Substitutions in a nanobody against a YgiT-type zinc finger protein

The target is a YgiT-type zinc finger domain protein from Pseudomonadota.

Target sequence: MQKCEICGGREFRQEEVDDVFRVGSRYVLVEHIPATVCVQCGERSFDAATAESLRKRLNEGEQRSARKVELEVFAY

Starting nanobody, numbered sequentially: EVQLVESGGGLVQTGDSLRLSCAASGSIFARSAFAWFRQAPGKQRELVARVGSDDGTYYADFAKVRFTISRDTAKQTVYLQMSSLRPEDTAVYYCAVKVGFERYWGQGTQVTVSS

Predicted structure:
């Protein structure tokens, strides 16, 4: 039986999530990613097909339909 | 590169309070999920508390009453406030953050609670 690798919970929901990925020196926000979310602690996971698609698309560099947003960066 | 540095551990007495800090760099702090884990000698590492990017929190049963996780975005620091410490809380405490597909860990800070 599958359980959450972080908290050990056994209940999950499927939902779309937004997440930020580091590509070289850049950060890329990806919206509406299919994810499995632990009901107990909120930990997100992506199946292998989703992860592979994300890696491929993030590394292409030619997504001209993407919009850009600015992020402030603070050094401690 | 994501870096996490824990601090605030030490030797304390039963009943004392202690605040652990985790300084984070190289991540988008406000959009990242953070957690504290602990590992006592000869035992498996276990979750203590988690705070998500939405500021939602989760605590292990042993921590629900006595520990509080929080974050300070301006300082890019995550805290674990521990109260009413007991000898069984003795462990190395690790901060962790998930960025994309990977989880990053700090080096850990030792907490020792004497009776």
């Amino acid at each position: 039986m599958q359980k959450c690798e972080i908290c050990g919970g056994r209940e999950f929901r499927q939902e779309e999530v937004d997440d930020v990925f580091r590509v070289g020196s850049r950060y890329v926000l990806v919206e509406h990613i299919p994810a499995t979310v632990c009901v107990q602690c909120g930990e997100r996971s992506f199946d292998a097909a989703t992860a592979e698609s994300l890696r491929k698309r993030l590394n292409e560099g030619e997504q001209r339909s993407a919009r850009k947003v600015e992020l402030e960066v603070f050094a401690y | 590169e994501v870096q996490l540095v824990e601090s605030g551990g030490g030797l304390v007495q039963t009943g004392d309070s202690l605040r652990l800090s985790c300084a984070a760099s190289g991540s988008i702090f406000a959009r990242s999920a953070f957690a504290w884990f602990r590992q006592a000698p000869g035992k498996q590492r276990e979750l203590v508390a988690r705070v998500g990017s939405d500021d939602g929190t989760y605590y292990a049963d042993f921590a629900k009453v006595r520990f509080t996780i929080s974050r300070d975005t301006a300082k890019q620091t995550v805290y674990l406030q521990m109260s009413s410490l007991r000898p069984e809380d003795t462990a190395v405490y690790y901060c962790a953050v998930k960025v994309g597909f990977e989880r990053y860990w700090g080096q850990g800070t030792q907490v020792t609670v004497s009776s």

All structures and outcomes here are computed predictions, untested by experiment.

1. Would Val99Ile/Phe101Met leave binding unaffected? In the nanobody's CDR3, Val99 has no lasting contact, while Phe101 rests against target Phe21, Phe46, Ala51, Leu54 and Arg55. No, predicted binding rises, and this mutant becomes the baseline. Ile99 grazes target Val20, Arg22 and Tyr27, Met101 keeps Phe21, Phe46 and Ala51, and nanobody Gly100 gains a backbone-to-backbone hydrogen bond with target Val20. The loop may sit better along that strand, though neither substitution can be credited alone.

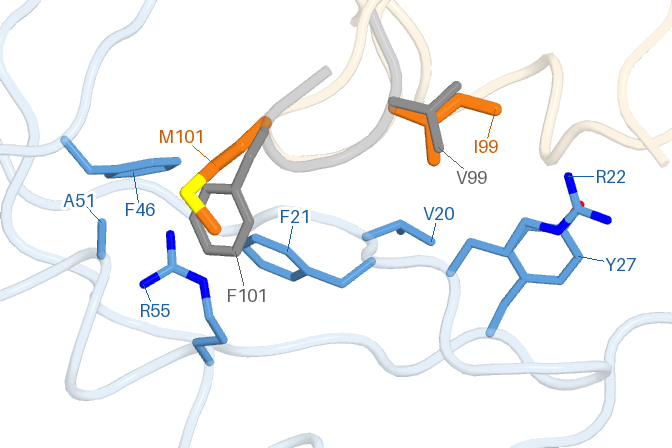
Val99Ile/Phe101Met near target Val20, Phe21, Tyr27 and Phe46, with old side chains gray, new ones orange and target residues blue. In every panel, a dashed line is a polar contact in that particular model; the discussion ignores those that don't recur across predictions.

2. What happens with Gly26Val/Ser53Asn? Gly26 in CDR1 makes a backbone hydrogen bond to target Tyr27, and Ser53 in CDR2 brushes target Arg44. Predicted binding improves, and both substitutions join the baseline. Neither new residue holds a consistent contact, so the contacts do not explain the gain.

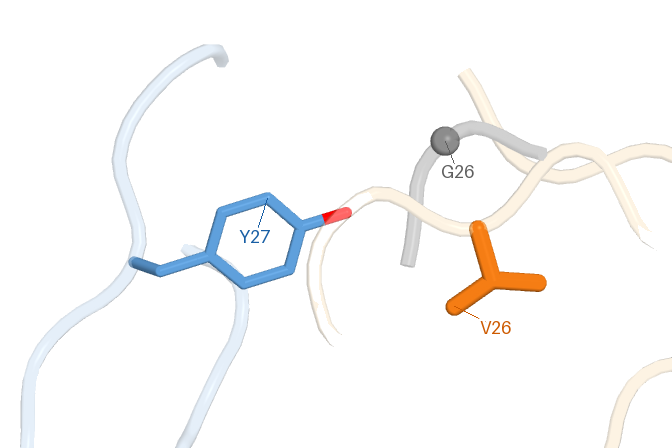
Gly26Val beside target Tyr27.

3. How does Gly100Leu affect affinity? This CDR3 glycine hydrogen-bonds to target Val20, backbone to backbone. Predicted affinity falls sharply, and the baseline stays. The mutant cannot be placed reliably on the target, probably because backbones this close leave no room for leucine.

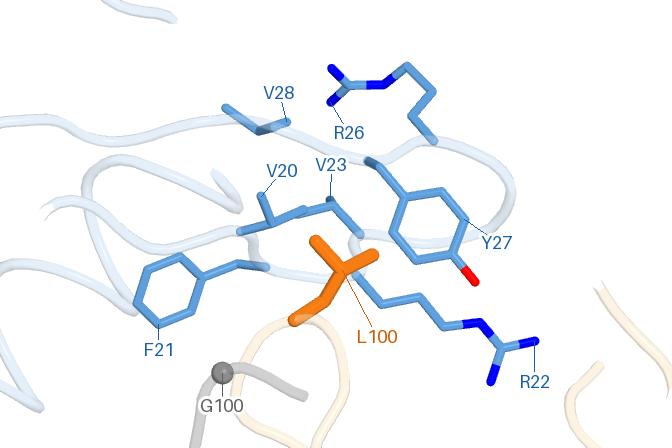
Gly100Leu overlaid on the baseline's pose, near target Val20, Phe21 and Arg22.

4. Is binding indifferent to Arg50Gly/Lys98Tyr? Arg50 in CDR2 and Lys98 in CDR3 both form salt bridges with target Glu43, and they hydrogen-bond to the backbone of target Cys41 and Arg44, respectively. No, predicted binding drops steeply, and the pair is discarded. No dependable complex emerges. Removing both positive charges beside Glu43 is a likely cause, though their shares cannot be separated.

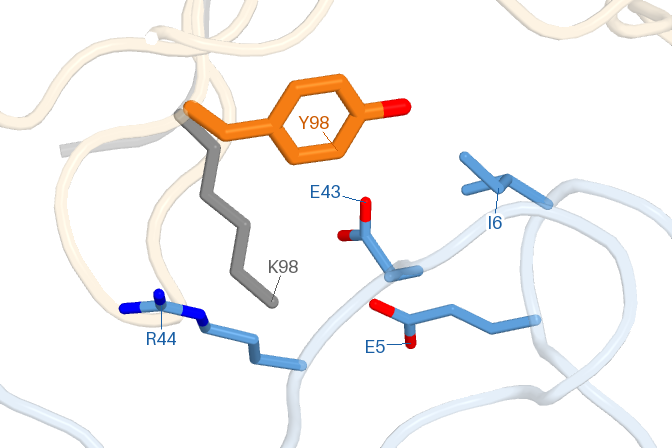
Lys98Tyr overlaid on the baseline's pose, near target Glu43 and Arg44.

5. What if we go with Arg50Asn alone, replacing the arginine that links to target Cys41 and Glu43? Predicted binding gets weaker, so arginine stays. Asn50 keeps the hydrogen bond to the Cys41 backbone but, being short and neutral, loses the salt bridge. This suggests that the charge matters in its own right.

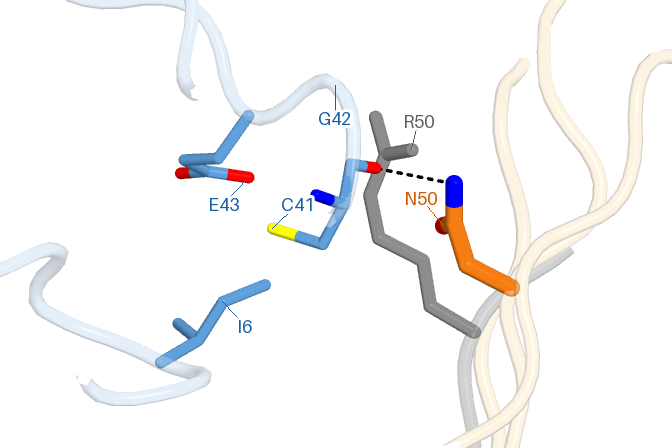
Arg50Asn near target Cys41, Gly42 and Glu43.

6. What is the effect of Ser27Ala, at a CDR1 serine that only skims target Tyr27? There is no discernible change in predicted affinity, and the baseline keeps serine. Ala27 lies more fully against the tyrosine, but so small a contact apparently adds little.

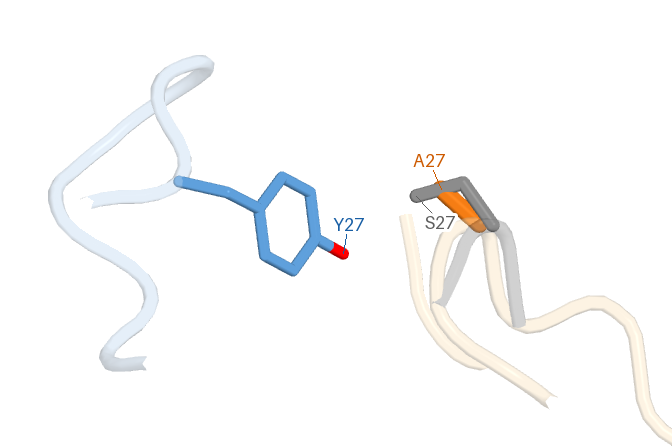
Ser27Ala beside target Tyr27.

7. Would Gly100Ala, adding just a methyl group where CDR3 pairs with target Val20, leave binding as it is? No, predicted binding drops heavily, and glycine stays. As with leucine, no reliable pose is found. The position seems to need either the absence of a side chain or a backbone shape that glycine adopts most easily.

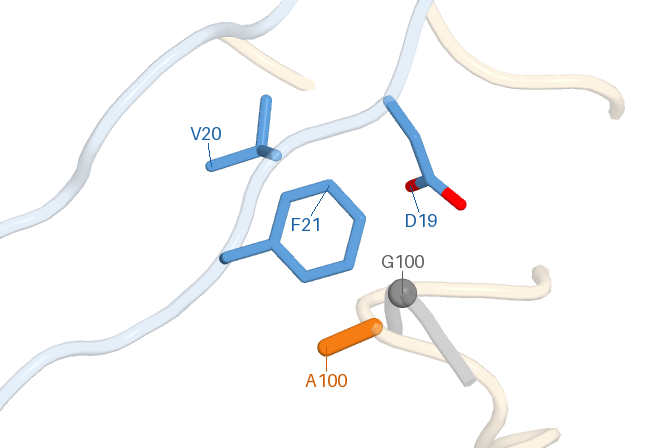
Gly100Ala near target Asp19, Val20 and Phe21.

8. What becomes of binding with Tyr104Trp, at a CDR3 residue in glancing contact with target Arg22? Predicted binding is roughly unchanged, and the mutant is not adopted. Trp104 meets Arg22 just as lightly, so the larger ring appears to find no useful extra surface.

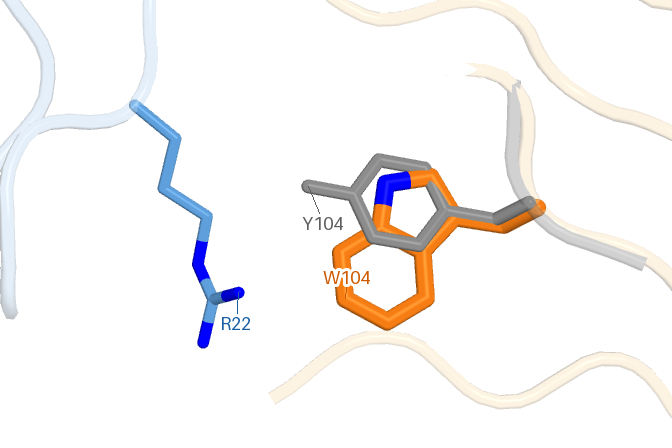
Tyr104Trp beside target Arg22.

9. How does affinity respond to Ile28Val, where CDR1 leans on target Val20 and Tyr27? Predicted affinity increases, making this the baseline. Val28 touches the same residues with one carbon fewer. It may fit more comfortably, but the contacts show no clear reason.

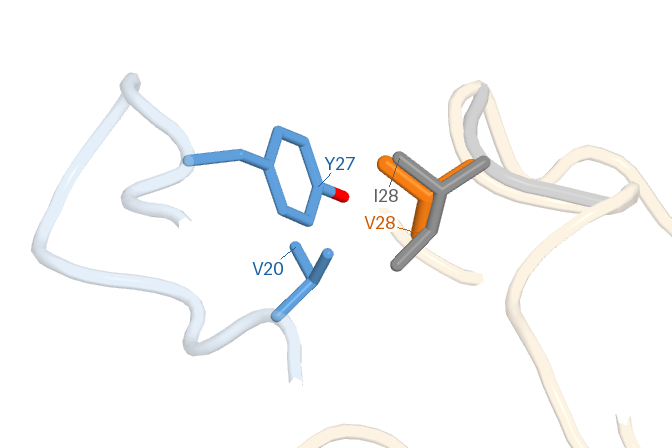
Ile28Val with target Val20 and Tyr27.

10. Is it true that Ser27Arg/Tyr58Met makes no difference? Ser27 skims target Tyr27, while Tyr58 in CDR2 covers target Cys7, Gln40 and Cys41 and hydrogen-bonds to Gln40. No, predicted binding falls a long way, and neither is kept. Arg27 lies against the target's tyrosine and Met58 retains the old neighbors, but the Gln40 hydrogen bond disappears, as do nanobody Arg50's contacts with target Gly42. Losing the tyrosine's ring and hydroxyl could explain this, although Arg27 may contribute.

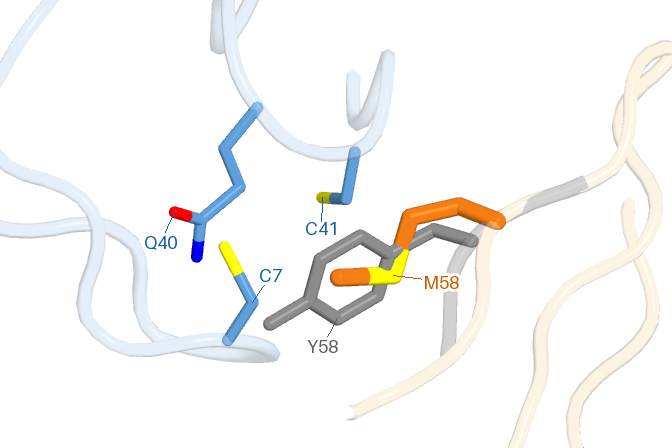
Tyr58Met near target Cys7, Gln40 and Cys41.

11. What happens if we choose Arg50Met? The arginine bridges to target Glu43 and hydrogen-bonds to the backbone of target Cys41 and Gly42. Predicted binding gets much weaker, and the baseline stands. Met50 touches Cys41 but makes none of those polar interactions. Asparagine, which kept a hydrogen bond, cost less against its own baseline, suggesting that both charge and hydrogen bonding count.

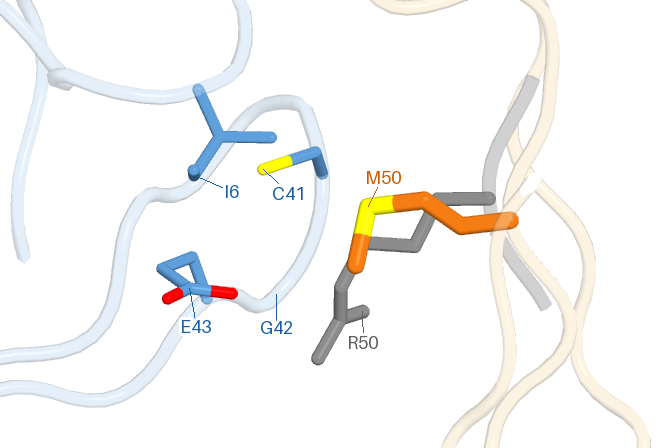
Arg50Met near target Cys41, Gly42 and Glu43.

12. What does Lys98Arg/Arg103Asp do to affinity? Both CDR3 residues form salt bridges with target Glu43, and Lys98 also bonds to the backbone of target Arg44. Predicted affinity decreases greatly, so both originals remain. The mutant finds no convincing position on the target. Asp103 would plausibly repel Glu43, but the bulkier Arg98 might also fit poorly.

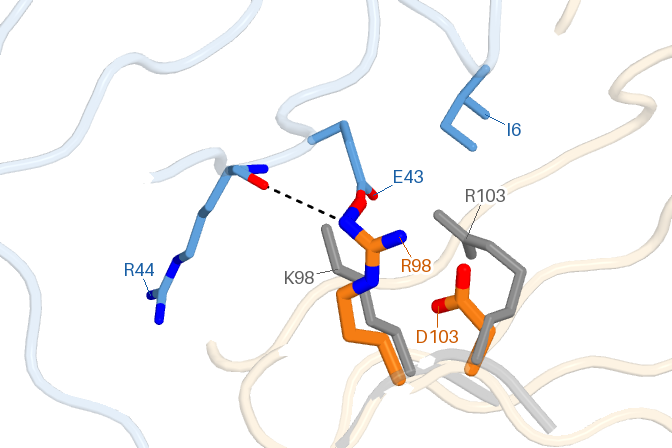
Lys98Arg/Arg103Asp near target Ile6, Glu43 and Arg44.

13. Would binding be unaffected by Tyr58Thr, which replaces the ring lying over target Cys7, Gln40 and Cys41? No, predicted binding drops sharply, and tyrosine is retained. Thr58 touches Cys41 and hydrogen-bonds to its backbone, but loses Cys7 and Gln40. A hydroxyl on a short side chain seems unable to replace tyrosine's reach and breadth.

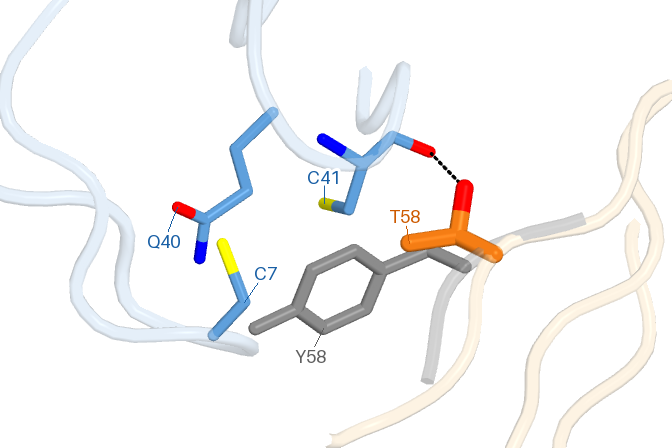
Tyr58Thr near target Cys7, Gln40 and Cys41.

14. What follows from Met101Leu? In the current baseline, this CDR3 methionine nestles among target Phe21, Phe46, Ala51 and Leu54. Predicted binding weakens, so methionine stays. Leu101 keeps Phe21, Phe46 and Ala51 but trades Leu54 for Arg55. Both side chains are hydrophobic, so the difference may be shape, with flexible, unbranched methionine adapting better to this patch.

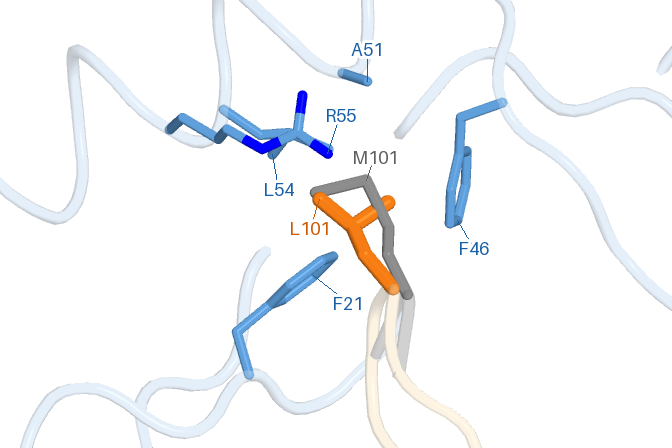
Met101Leu among target Phe21, Phe46, Ala51, Leu54 and Arg55.

15. How is affinity affected by Ser32Leu, at a CDR1 position without a persistent target contact? Predicted affinity increases, and the substitution enters the baseline. Leu32 just reaches target Val20, and nanobody Val26 now rests on target Tyr27. The gain may come from better nonpolar coverage of these strand residues or a small shift in CDR1.

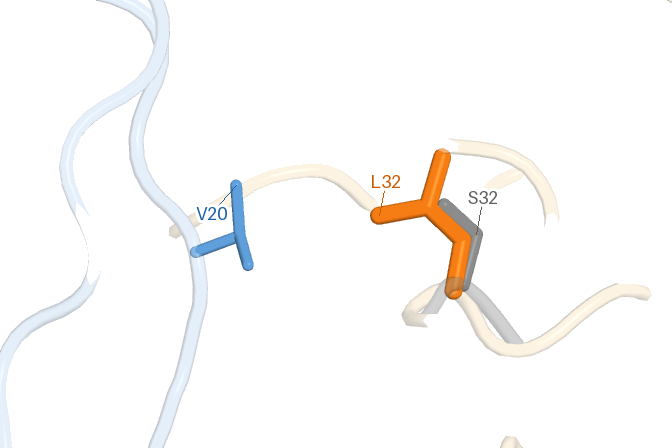
Ser32Leu beside target Val20.

16. Does Phe29Ile, at a CDR1 residue that does not regularly meet the target, leave binding alone? Yes, predicted binding is essentially unaffected, and the baseline is kept. Ile29 also stays clear of the target. Elsewhere, nanobody Asn53 picks up target Asp19 and Arg44, and nanobody Leu32 settles against target Val20, while nanobody Met101 loses target Phe21. These shifts may offset one another.

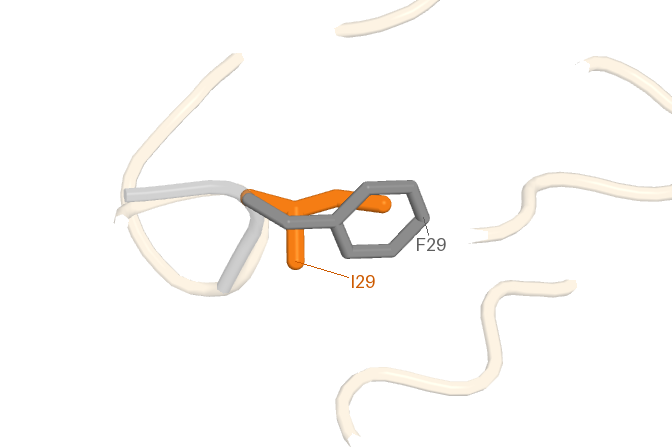
Phe29Ile, with no target residue near enough to be drawn.

17. What happens with Tyr58Asp/Arg103Gln? Tyr58 contacts target Cys7, Gln40 and Cys41, and Arg103 pairs with target Glu43. Predicted binding gets far weaker, and the mutant is set aside. No trustworthy pose is obtained. It gives up the aromatic ring and a positive charge while adding a negative one, and any of these could be responsible.

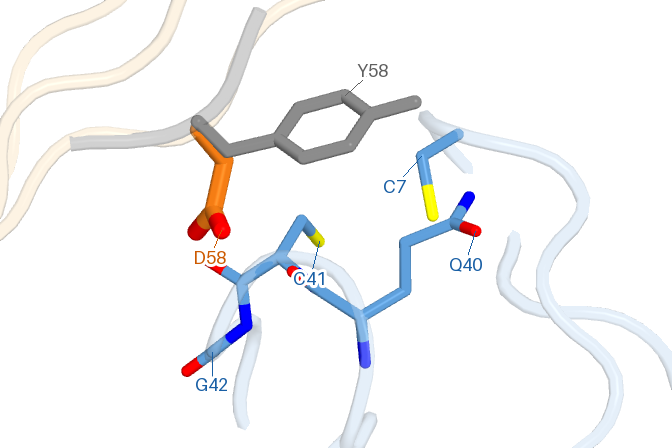
Tyr58Asp overlaid on the baseline's pose, near target Cys7, Gln40 and Cys41.

The best design overall is mutant 15, carrying Gly26Val/Ile28Val/Ser32Leu/Ser53Asn/Val99Ile/Phe101Met. It is predicted to bind far better than the starting nanobody, with moderate confidence in the modelled interface.

Final sequence: EVQLVESGGGLVQTGDSLRLSCAASVSVFARLAFAWFRQAPGKQRELVARVGNDDGTYYADFAKVRFTISRDTAKQTVYLQMSSLRPEDTAVYYCAVKIGMERYWGQGTQVTVSS

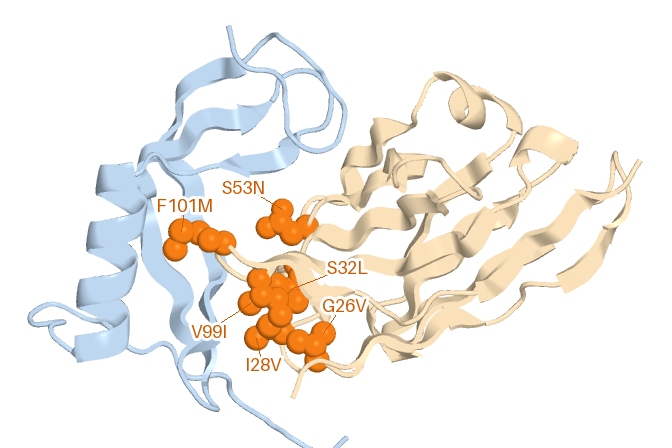
The final complex, with the target pale blue, the nanobody pale orange and side chains that differ from the start as orange spheres.

What does this target want from a binder? The predictions favor positive charge around target Glu43, supplied by nanobody Arg50, Lys98 and Arg103. The evidence is clearest for Arg50, since the other two were changed only in pairs. They also favor tyrosine at nanobody position 58, spanning target Cys7, Gln40 and Cys41, and glycine at 100, where the backbone pairs with target Val20. Framework Phe37 and Leu47 cover target Ile6 but were never varied.

On the target's nonpolar surface, the predictions prefer methionine to leucine at nanobody position 101, against target Phe21, Phe46, Ala51 and Leu54. Aliphatic side chains at nanobody 26, 28, 32 and 99 suit the region around target Val20 and Tyr27, although only Val28 and Leu32 were tested singly. Conservative substitutions at nanobody 27, 29 and 104 make little predicted difference. The changes to avoid, by these predictions, are adding a side chain at 100, giving up the tyrosine at 58, and removing or reversing the positive charges facing target Glu43.